Changing a minibinder against ribonuclease VapC, round by round

The target was ribonuclease VapC from Mesorhizobium.

Target sequence: MIIVDASIFIKLFRYEDDSEQARNLFVKNIADGRAMAAPGILLYEALSAALHYEQSFVMVAKLIAGLREGGFELLEPDMDELAKTQEMATQLSPAGGYPTLNDCVYHAIAINRAATLVTADRRHFAKTKHLGRITLLADWRAD

Starting binder sequence: MSLGFISLEKLAEFLKELLKEPASSDGGDEEDIEEALEKFLKKLDKVIEKAEDGDVDPEEIEKLRRELIKEFLELLLAAL

Computed backbone of the complex, before any changes:
């Protein structure tokens, strides 16, 4: 299972240098039958990005709905994952500062489900890479 | 997939609705996407016919389903 966050998802509707890599992540893993998922907060983070970049909210909703028809999953954290989220968000990182609540939700799901969070958020990665179950989009390989 | 070829029909329905709306075609050449949709729909019909035939290896049907899901995702991403 691969967990993706908003930093990956926005690359599907916003043109960025690594947008092709993000598209390949989705297409390759779904074609290989590997589960890809995110918690429902993904929608609101994607809408926040669409608001900032003056893009359609309806287009974002249609993109998520289309990915779900193709096999992408929306899921919610269980109680143990919420407890893990709180633990992560309240510990000072070795790199300094605290990881954000929302970033910890994605990561806690990945940890507790023995999945991998793929992210383009280098700040979250730097703060939390010691916890494992996280990789940068740039380092992801189809193998 | 839990829904078999019924899920494939939902993919076709979704793409047809997506391409009716002007915002969904801003990012691509609308004529090329419509041609790709026609090819996808013809391929989908052939896979449904093979699945209903009963003479075809279930493993071959599953490979064709995965290929269709891949083509669906490529069309979805191209239409945005």
């Amino acid at each position: 299972m691969i967990i993706v966050d908003a930093s990956i998802f926005i690359k599907l509707f916003r043109y960025e240098d690594d947008s092709e890599q993000a598209r390949n992540l989705f297409v390759k893993n779904i074609a290989d039958g590997r589960a890809m998922a995110a918690p429902g907060i993904l929608l609101y983070e994607a809408l926040s990005a669409a608001l900032h970049y003056e893009q359609s909210f309806v287009m974002v909703a249609k993109l998520i709905a289309g990915l779900r028809e193709g096999g992408f999953e929306l899921l919610e954290p269980d109680m143990d994952e919420l407890a893990k989220t709180q633990e992560m968000a309240t510990q000072l990182s070795p790199a300094g500062g605290y990881p954000t609540l929302n970033d910890c939700v994605y990561h806690a799901i990945a940890i507790n489900r023995a999945a991998t969070l793929v992210t383009a958020d280098r700040r979250h990665f730097a703060k939390t890479k010691h916890l494992g179950r996280i990789t940068l989009l740039a380092d992801w390989r189809a193998d | 997939m839990s829904l078999g070829f019924i899920s494939l029909e939902k993919l076709a329905e979704f793409l047809k609705e997506l391409l009716k709306e002007p915002a969904s075609s801003d990012g691509g050449d609308e004529e090329d996407i419509e041609e790709a949709l026609e090819k996808f729909l013809k391929k989908l019909d052939k896979v449904i016919e093979k699945a209903e035939d009963g003479d075809v290896d279930p493993e071959e049907i599953e490979k064709l389903r995965r290929e269709l899901i891949k083509e669906f995702l490529e069309l979805l991403l191209a239409a945005l």

All structures and binding outcomes described here were predicted by computation, and none was measured.

Round 1. Predicted binding of the target after L76F deteriorated relative to the baseline, meaning the best design so far, here the starting binder. L76, on the binder's third helix, had rested against target L63, G66 and L67. With phenylalanine there, the complex could not be modelled reliably. Glycine leaves a shallow hollow on a helix, and a rigid ring may have suited this one less well than leucine did. L76 was kept.

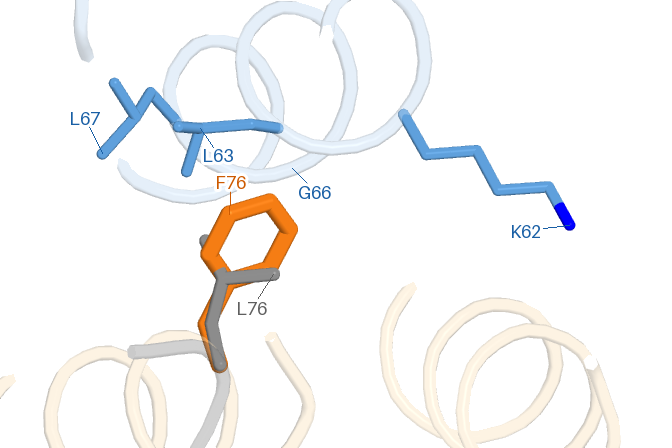
L76F overlaid on the baseline pose near target L63, G66 and L67, with the old side chain gray, the new one orange and target residues blue. In every panel, a dashed line is a polar contact in that particular model; the text counts only contacts that most of the models share.

Round 2. Following E21K+R66M+L76A, predicted binding was reduced. Binder E21, on the first helix, had formed a salt bridge with target K62, while R66, on the third, had grazed target A31 and D32. The variant had no dependable placement. Lysine at 21 would set like charges face to face, and alanine at 76 would give up most of a hydrophobic contact, but neither could be blamed individually. The baseline stayed.

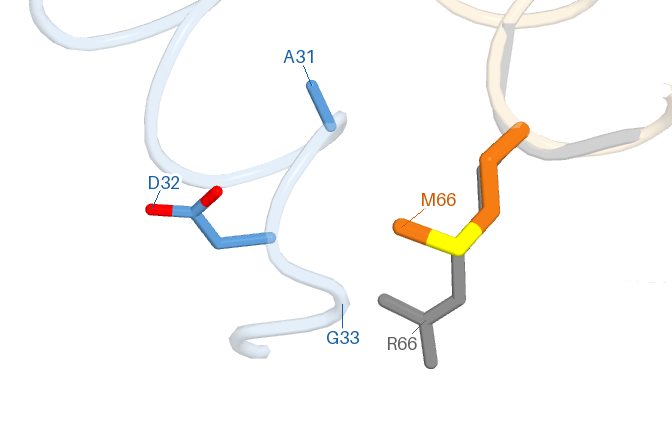
R66M overlaid on the baseline pose beside target A31, D32 and G33.

Round 3. Modelled affinity after R66D stood about level with that of the baseline. Arginine had only brushed target A31 and D32, and aspartate made similarly faint contact with target V27, K28 and A31. Tolerance of a charge reversal suggested that this peripheral position contributed little at this stage. R66 was retained.

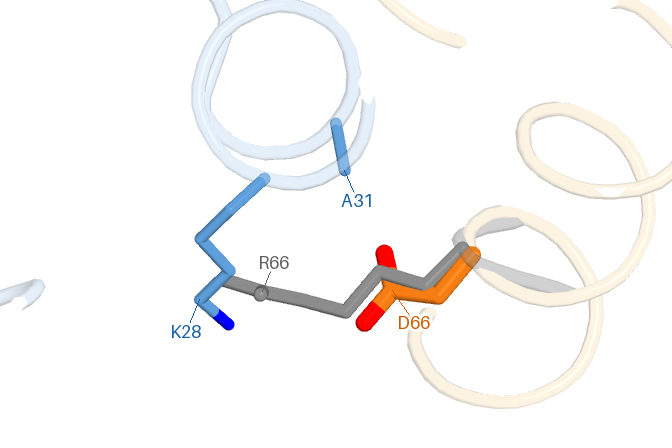
R66D near target K28 and A31, with the old binder overlaid on the new pose.

Round 4. Between L11Q+L15M+D53N and the baseline, the predicted advantage went to the baseline. Binder L11, on the first helix, had leaned on target E69, whereas neighbouring L15 and the loop residue D53 had no lasting target contact. No trustworthy complex emerged. Making position 11 polar may have weakened its packing, though the other changes could have affected the binder's own fold. All three were dropped.

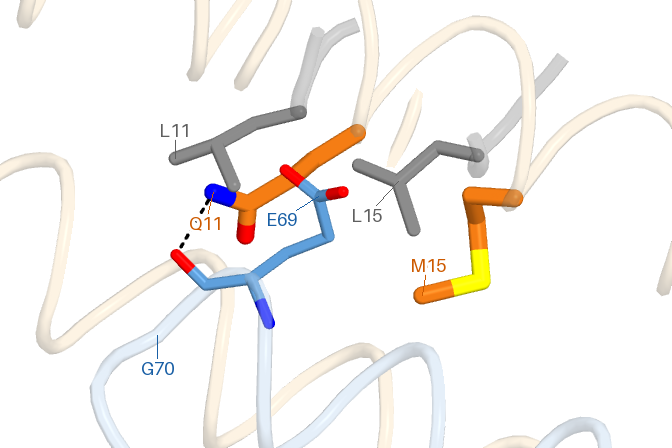
L11Q and L15M with target E69 and G70.

Round 5. Once F14R was in the sequence, expected affinity was lower. F14, on the binder's first helix, had covered target A65, G66 and E69, and the variant's position on the target was uncertain. Arginine might seem a natural partner for a glutamate, but the small alanine and glycine present a flat, largely nonpolar surface that an aromatic ring probably covered better. F14 stayed.

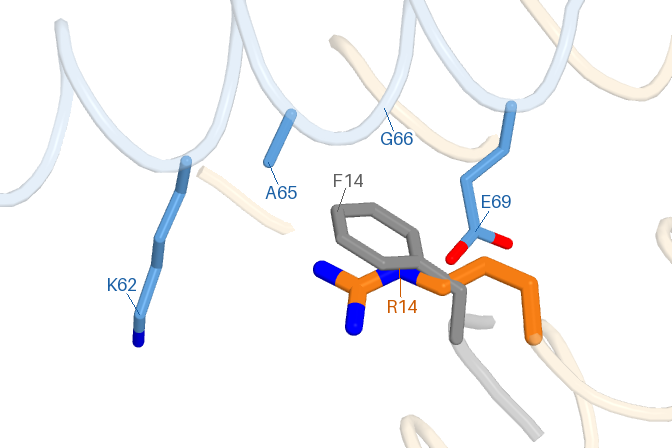
F14R with target K62, A65, G66 and E69.

Round 6. Predicted binding after L73V improved. Leucine, on the binder's third helix, had touched target V27 and I30, while valine touched only I30. The shorter contact list did not explain the gain. Possibly a smaller hydrophobic side chain let the helix settle more comfortably against the target. L73V entered the baseline.

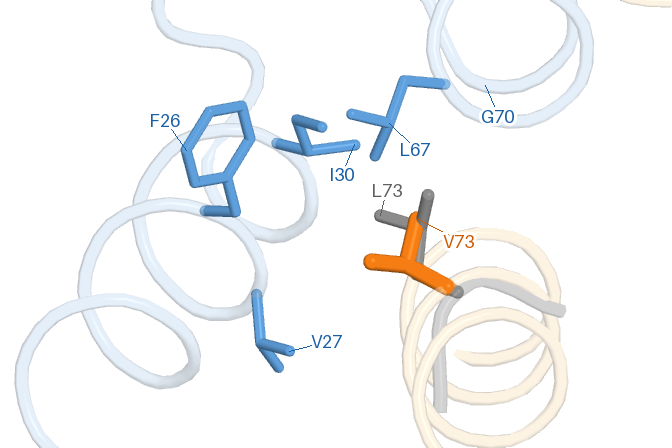
L73V among target F26, V27, I30, L67 and G70.

Round 7. Following L18H+I69M+L77F, modelled binding was enhanced. Near the end of the binder's third helix, L77 had reached target L12 and R23. Phenylalanine kept both and added target F26, V27, L63 and L67, spreading into a mostly hydrophobic pocket. Binder H18 lay against target K62 as leucine had, and M69 kept target G70 but released I30. Binder K70 also lost its packing on target A31, and F72 on target E69 and G70. Filling the pocket was the most plausible source of the gain, although L77F was not tested alone. All three changes were carried forward.

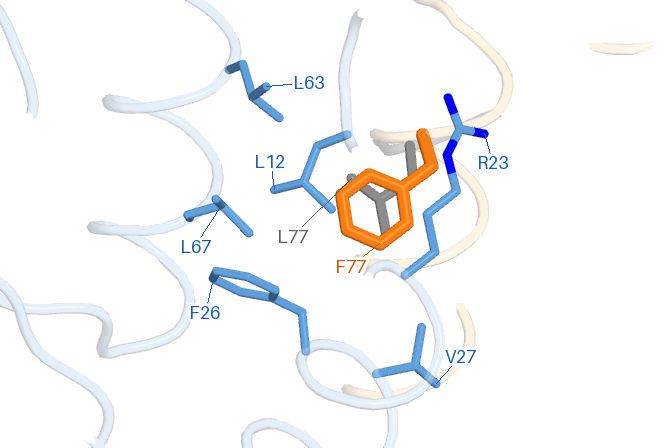
L77F with target L12, R23, F26, V27, L63 and L67.

Round 8. Predicted affinity after F72E stood far below that of the baseline. F72, on the binder's third helix, had lain over target G66, and without it no convincing complex formed in the model. Glutamate would replace a broad nonpolar face with a charge that is costly to bury, close to the like charge of target E69. A residue with a single contact partner could evidently matter a great deal. F72 was kept.

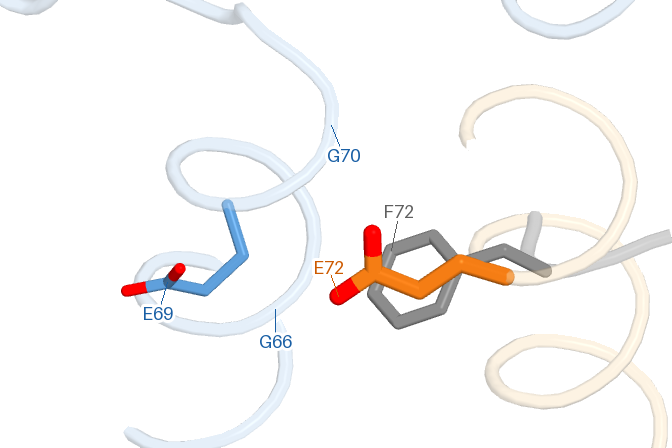
F72E with target G66, E69 and G70.

Round 9. Between S7Y+R65E+F77Y and the baseline, the predictions strongly favored the baseline. Binder S7, in a loop, had made no regular target contact, and R65, on the third helix, had just skimmed target A31. F77 had filled the hydrophobic pocket. The variant could not be placed with confidence. Burying a tyrosine hydroxyl among nonpolar side chains was a likely cost, but the other two changes could not be excluded. None was adopted.

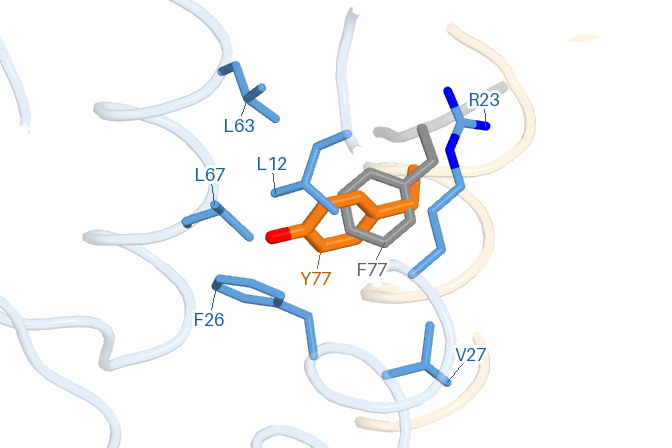
F77Y overlaid on the baseline pose among target L12, R23, F26, V27, L63 and L67.

Round 10. With K70R+F77L+L80M in the sequence, expected affinity was lower. Leucine at binder position 77 kept target L12 and R23 and made a backbone hydrogen bond with R23, but lost F26, V27, L63 and L67. Binder R70 packed against target V27, which lysine had only grazed, and the terminal M80 added target M59 to its contact with L63. These additions apparently failed to make up for the emptier pocket, which supported the value of F77 without isolating it. The baseline stayed.

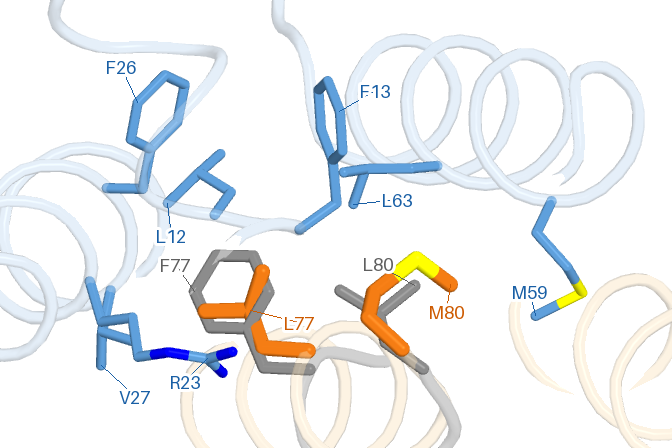
F77L and L80M with target L12, F13, R23, F26, V27, M59 and L63.

Round 11. Computed binding after P22M improved. Proline, in the binder's first helix, had made no sustained target contact, while methionine reached target K62 and L63. Elsewhere, binder V73 gained target F26, F77 gained a backbone hydrogen bond with target R23, and L76 released target L63. The flexible nonpolar chain probably suited both the leucine and the hydrocarbon stem of the lysine, and removing proline may also have steadied the helix. P22M joined the baseline.

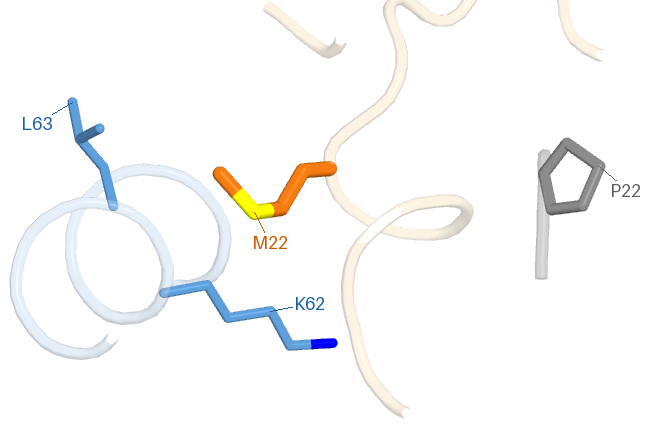
P22M beside target K62 and L63, with the old binder overlaid on the new pose.

Round 12. Following S25E+E62Q+L80V, predicted binding was enhanced. Serine at binder position 25, on the first helix, had not engaged the target. The longer glutamate hydrogen-bonded to target S56 and packed against S56 and M59. Binder V80 kept target F13 and M59 but let go of L63, and position 62, on the third helix, stayed out of contact. Extending the interface to the target loop at S56 offered a reasonable explanation, though credit could not be divided. All three changes were carried forward.

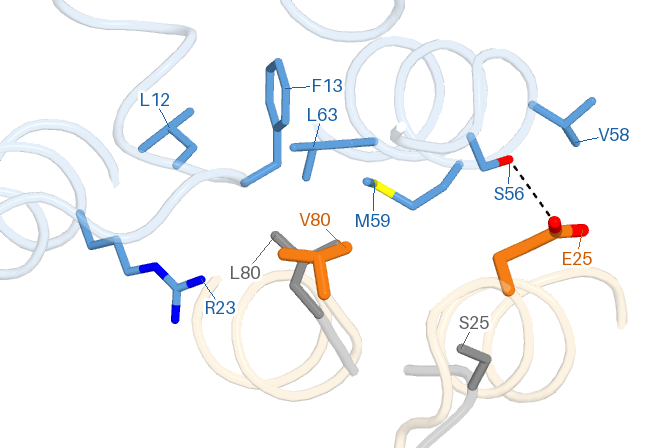
L80V and S25E with target F13, S56, M59 and L63.

Round 13. Modelled affinity after K10H+F14A+R66Q stood far below that of the baseline. Binder A14 scarcely reached target E69 and left A65 and G66 uncovered, and H10 lost the faint contact that lysine had made with E69. Binder Q66 kept target A31 but lacked the salt bridge that R66 had by then formed with target D32. The binder shifted: its K70 met target A31, while M22 left target L63 and E25 left target S56. Losing the F14 ring was a likely contributor, given round 5, but was not isolated. The changes were discarded.

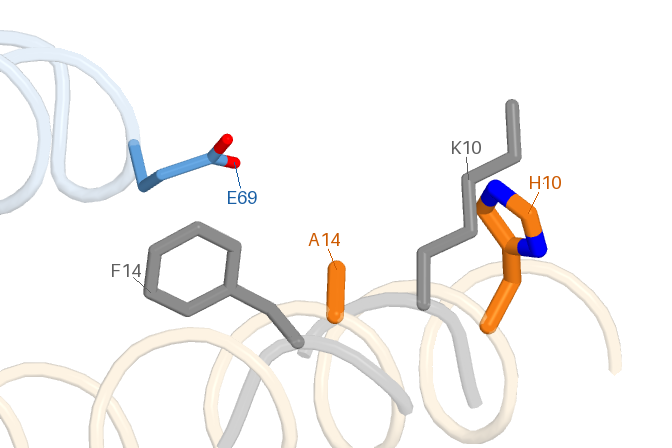
F14A and K10H near target E69, with the old binder overlaid on the new pose.

Round 14. Between F14R and the current baseline, the baseline had a large predicted advantage. This time arginine could be modelled, and it formed a salt bridge with target E69 while abandoning A65 and G66. Binder L11 lost target E69 as F72 gained it, H18 moved from target K62 to A65, and E25 replaced E21 as the salt-bridge partner of K62. The new charge pairs seemed a poor exchange for the ring's close packing. F14 stayed.

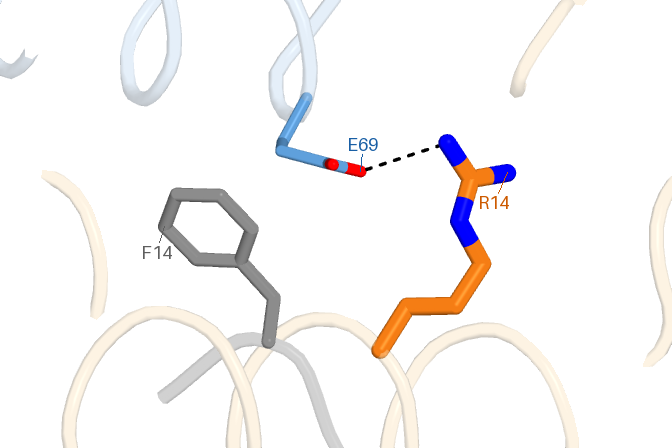
F14R beside target E69, with the old binder overlaid on the new pose.

Round 15. Once I6R was in the sequence, expected affinity was essentially unchanged. I6, in the binder's N-terminal loop, had touched target G70, whereas arginine found no regular partner. Binder E25 also lost target M59. Both contacts appeared dispensable, and the arginine could presumably remain in solvent. I6 was retained.

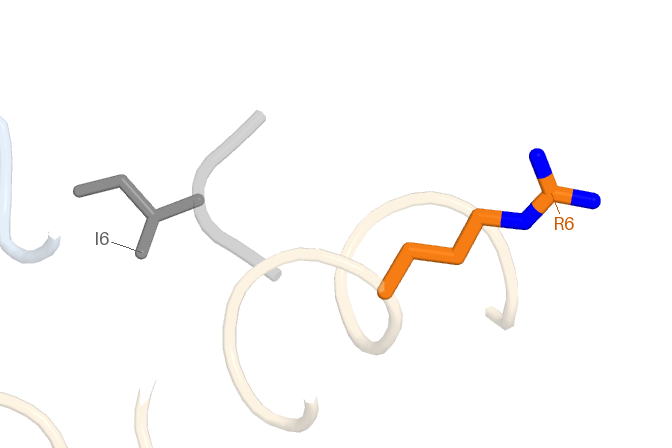
I6R with the old binder overlaid on the new pose and no target residue near enough to draw.

Round 16. Predicted binding after L11Q+F14R+F72Y deteriorated. Binder Q11 hardly met target E69, R14 traded the ring's packing for a salt bridge with E69, and Y72 stayed on target G66 while hydrogen-bonding to its backbone. Binder L15 gained target E69, H18 moved from target K62 to A65, and E25 left target S56 to pair with K62. Polar contacts again seemed unable to replace nonpolar packing. The setback was milder than with F14R alone, for reasons the contacts did not reveal. The baseline stayed.

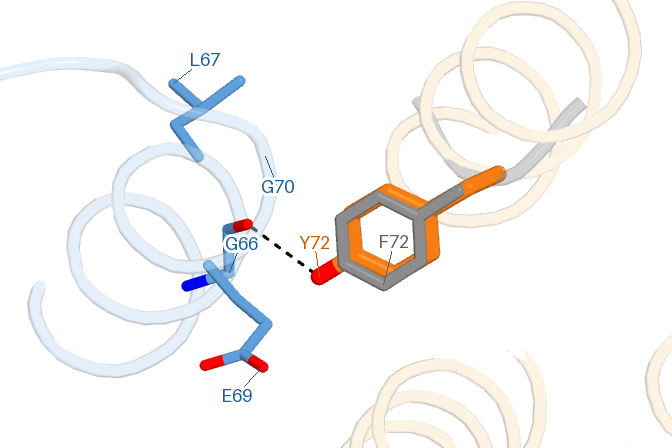
F72Y with target G66, L67, E69 and G70.

Round 17. Following E71Q, predicted binding was practically unaltered. Although binder position 71 lay beside F72 on the third helix, neither glutamate nor glutamine held any contact with the target. Its charge therefore seemed unimportant, and E71 remained.

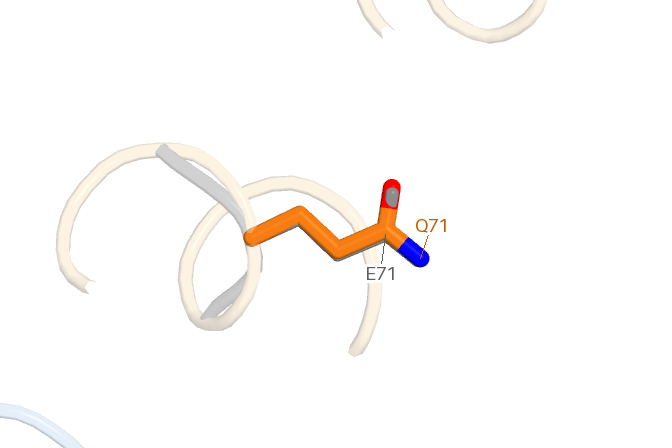
E71Q, with no target residue near enough to draw.

Round 18. Computed affinity after F72Y alone stood far below that of the baseline. Where phenylalanine had sat firmly on target G66, tyrosine only brushed L63, G66 and L67, and binder E25 lost its packing on target S56 and M59. One added hydroxyl apparently disturbed the fit well beyond its own position, perhaps because it demanded both room and a polar partner. F72 was kept.

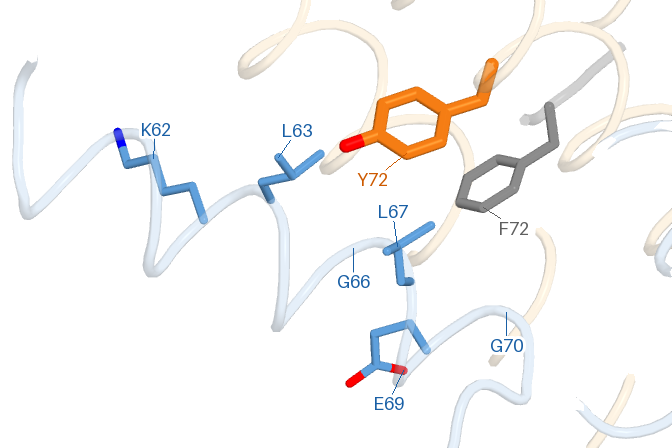
F72Y with target K62, L63, G66, L67, E69 and G70.

Round 19. Between L15M+D55E+F72Y and the baseline, the predicted advantage lay heavily with the baseline. Binder positions 15 and 55, the latter in a loop, stayed out of contact. Y72 packed on target G66 and hydrogen-bonded to its backbone, and H18 gained a hydrogen bond to the backbone of target K62. However, binder M22 lost target L63 and E25 lost target S56. Round 18 made tyrosine the leading suspect: even with a partner for its hydroxyl, contacts elsewhere loosened. The changes were not adopted.

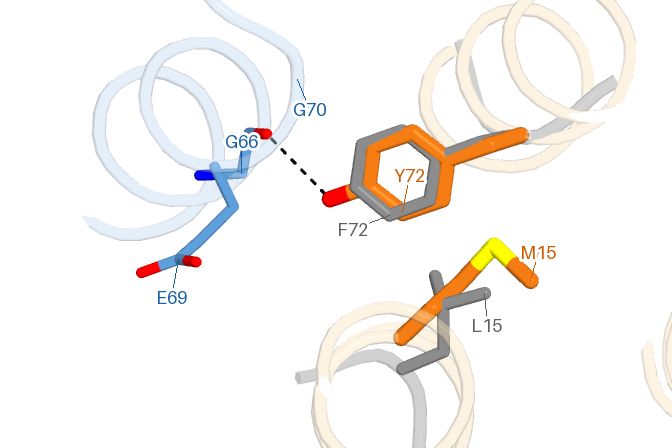
F72Y and L15M with target G66, E69 and G70.

The best design overall was the one from round 12, carrying L18H+P22M+S25E+E62Q+I69M+L73V+L77F+L80V. It was predicted to bind far better than the starting binder, and its interface was modelled with confidence.

Final binder sequence: MSLGFISLEKLAEFLKEHLKEMASEDGGDEEDIEEALEKFLKKLDKVIEKAEDGDVDPEEIQKLRRELMKEFVELLFAAV

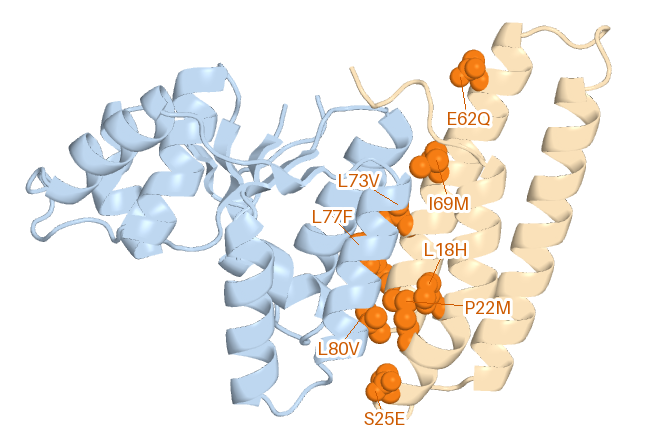
The whole final complex, with the target pale blue, the binder pale orange and side chains that differ from the start as orange spheres.

For this target, the predictions favor two binder helices presenting closely fitted nonpolar side chains. They favor phenylalanine at binder positions 14 and 72, over the flat stretch around target A65, G66 and E69. A third phenylalanine at 77 fills the pocket of target L12, R23, F26, V27, L63 and L67, though its evidence came only from combined changes. Around these rings, the preferred residues are leucine at 76 against target G66 and L67, the smaller valine at 73 against target F26, V27 and I30, and methionine at 22 against target K62 and L63.

Polar partners appear to fit at the rim, with binder E21 pairing with target K62, E25 with target S56 and R66 with target D32, although none was shown to be essential. Binder positions 6 and 71 tolerated changes of charge. The predictions argue against charge at 14 or 72, tyrosine at 72 and a ring at 76, and more tentatively against shrinking 14, 76 or 77 or adding polarity at 11 or 77. On this surface, a new salt bridge or hydrogen bond is not expected to repay the loss of well-fitted hydrophobic packing.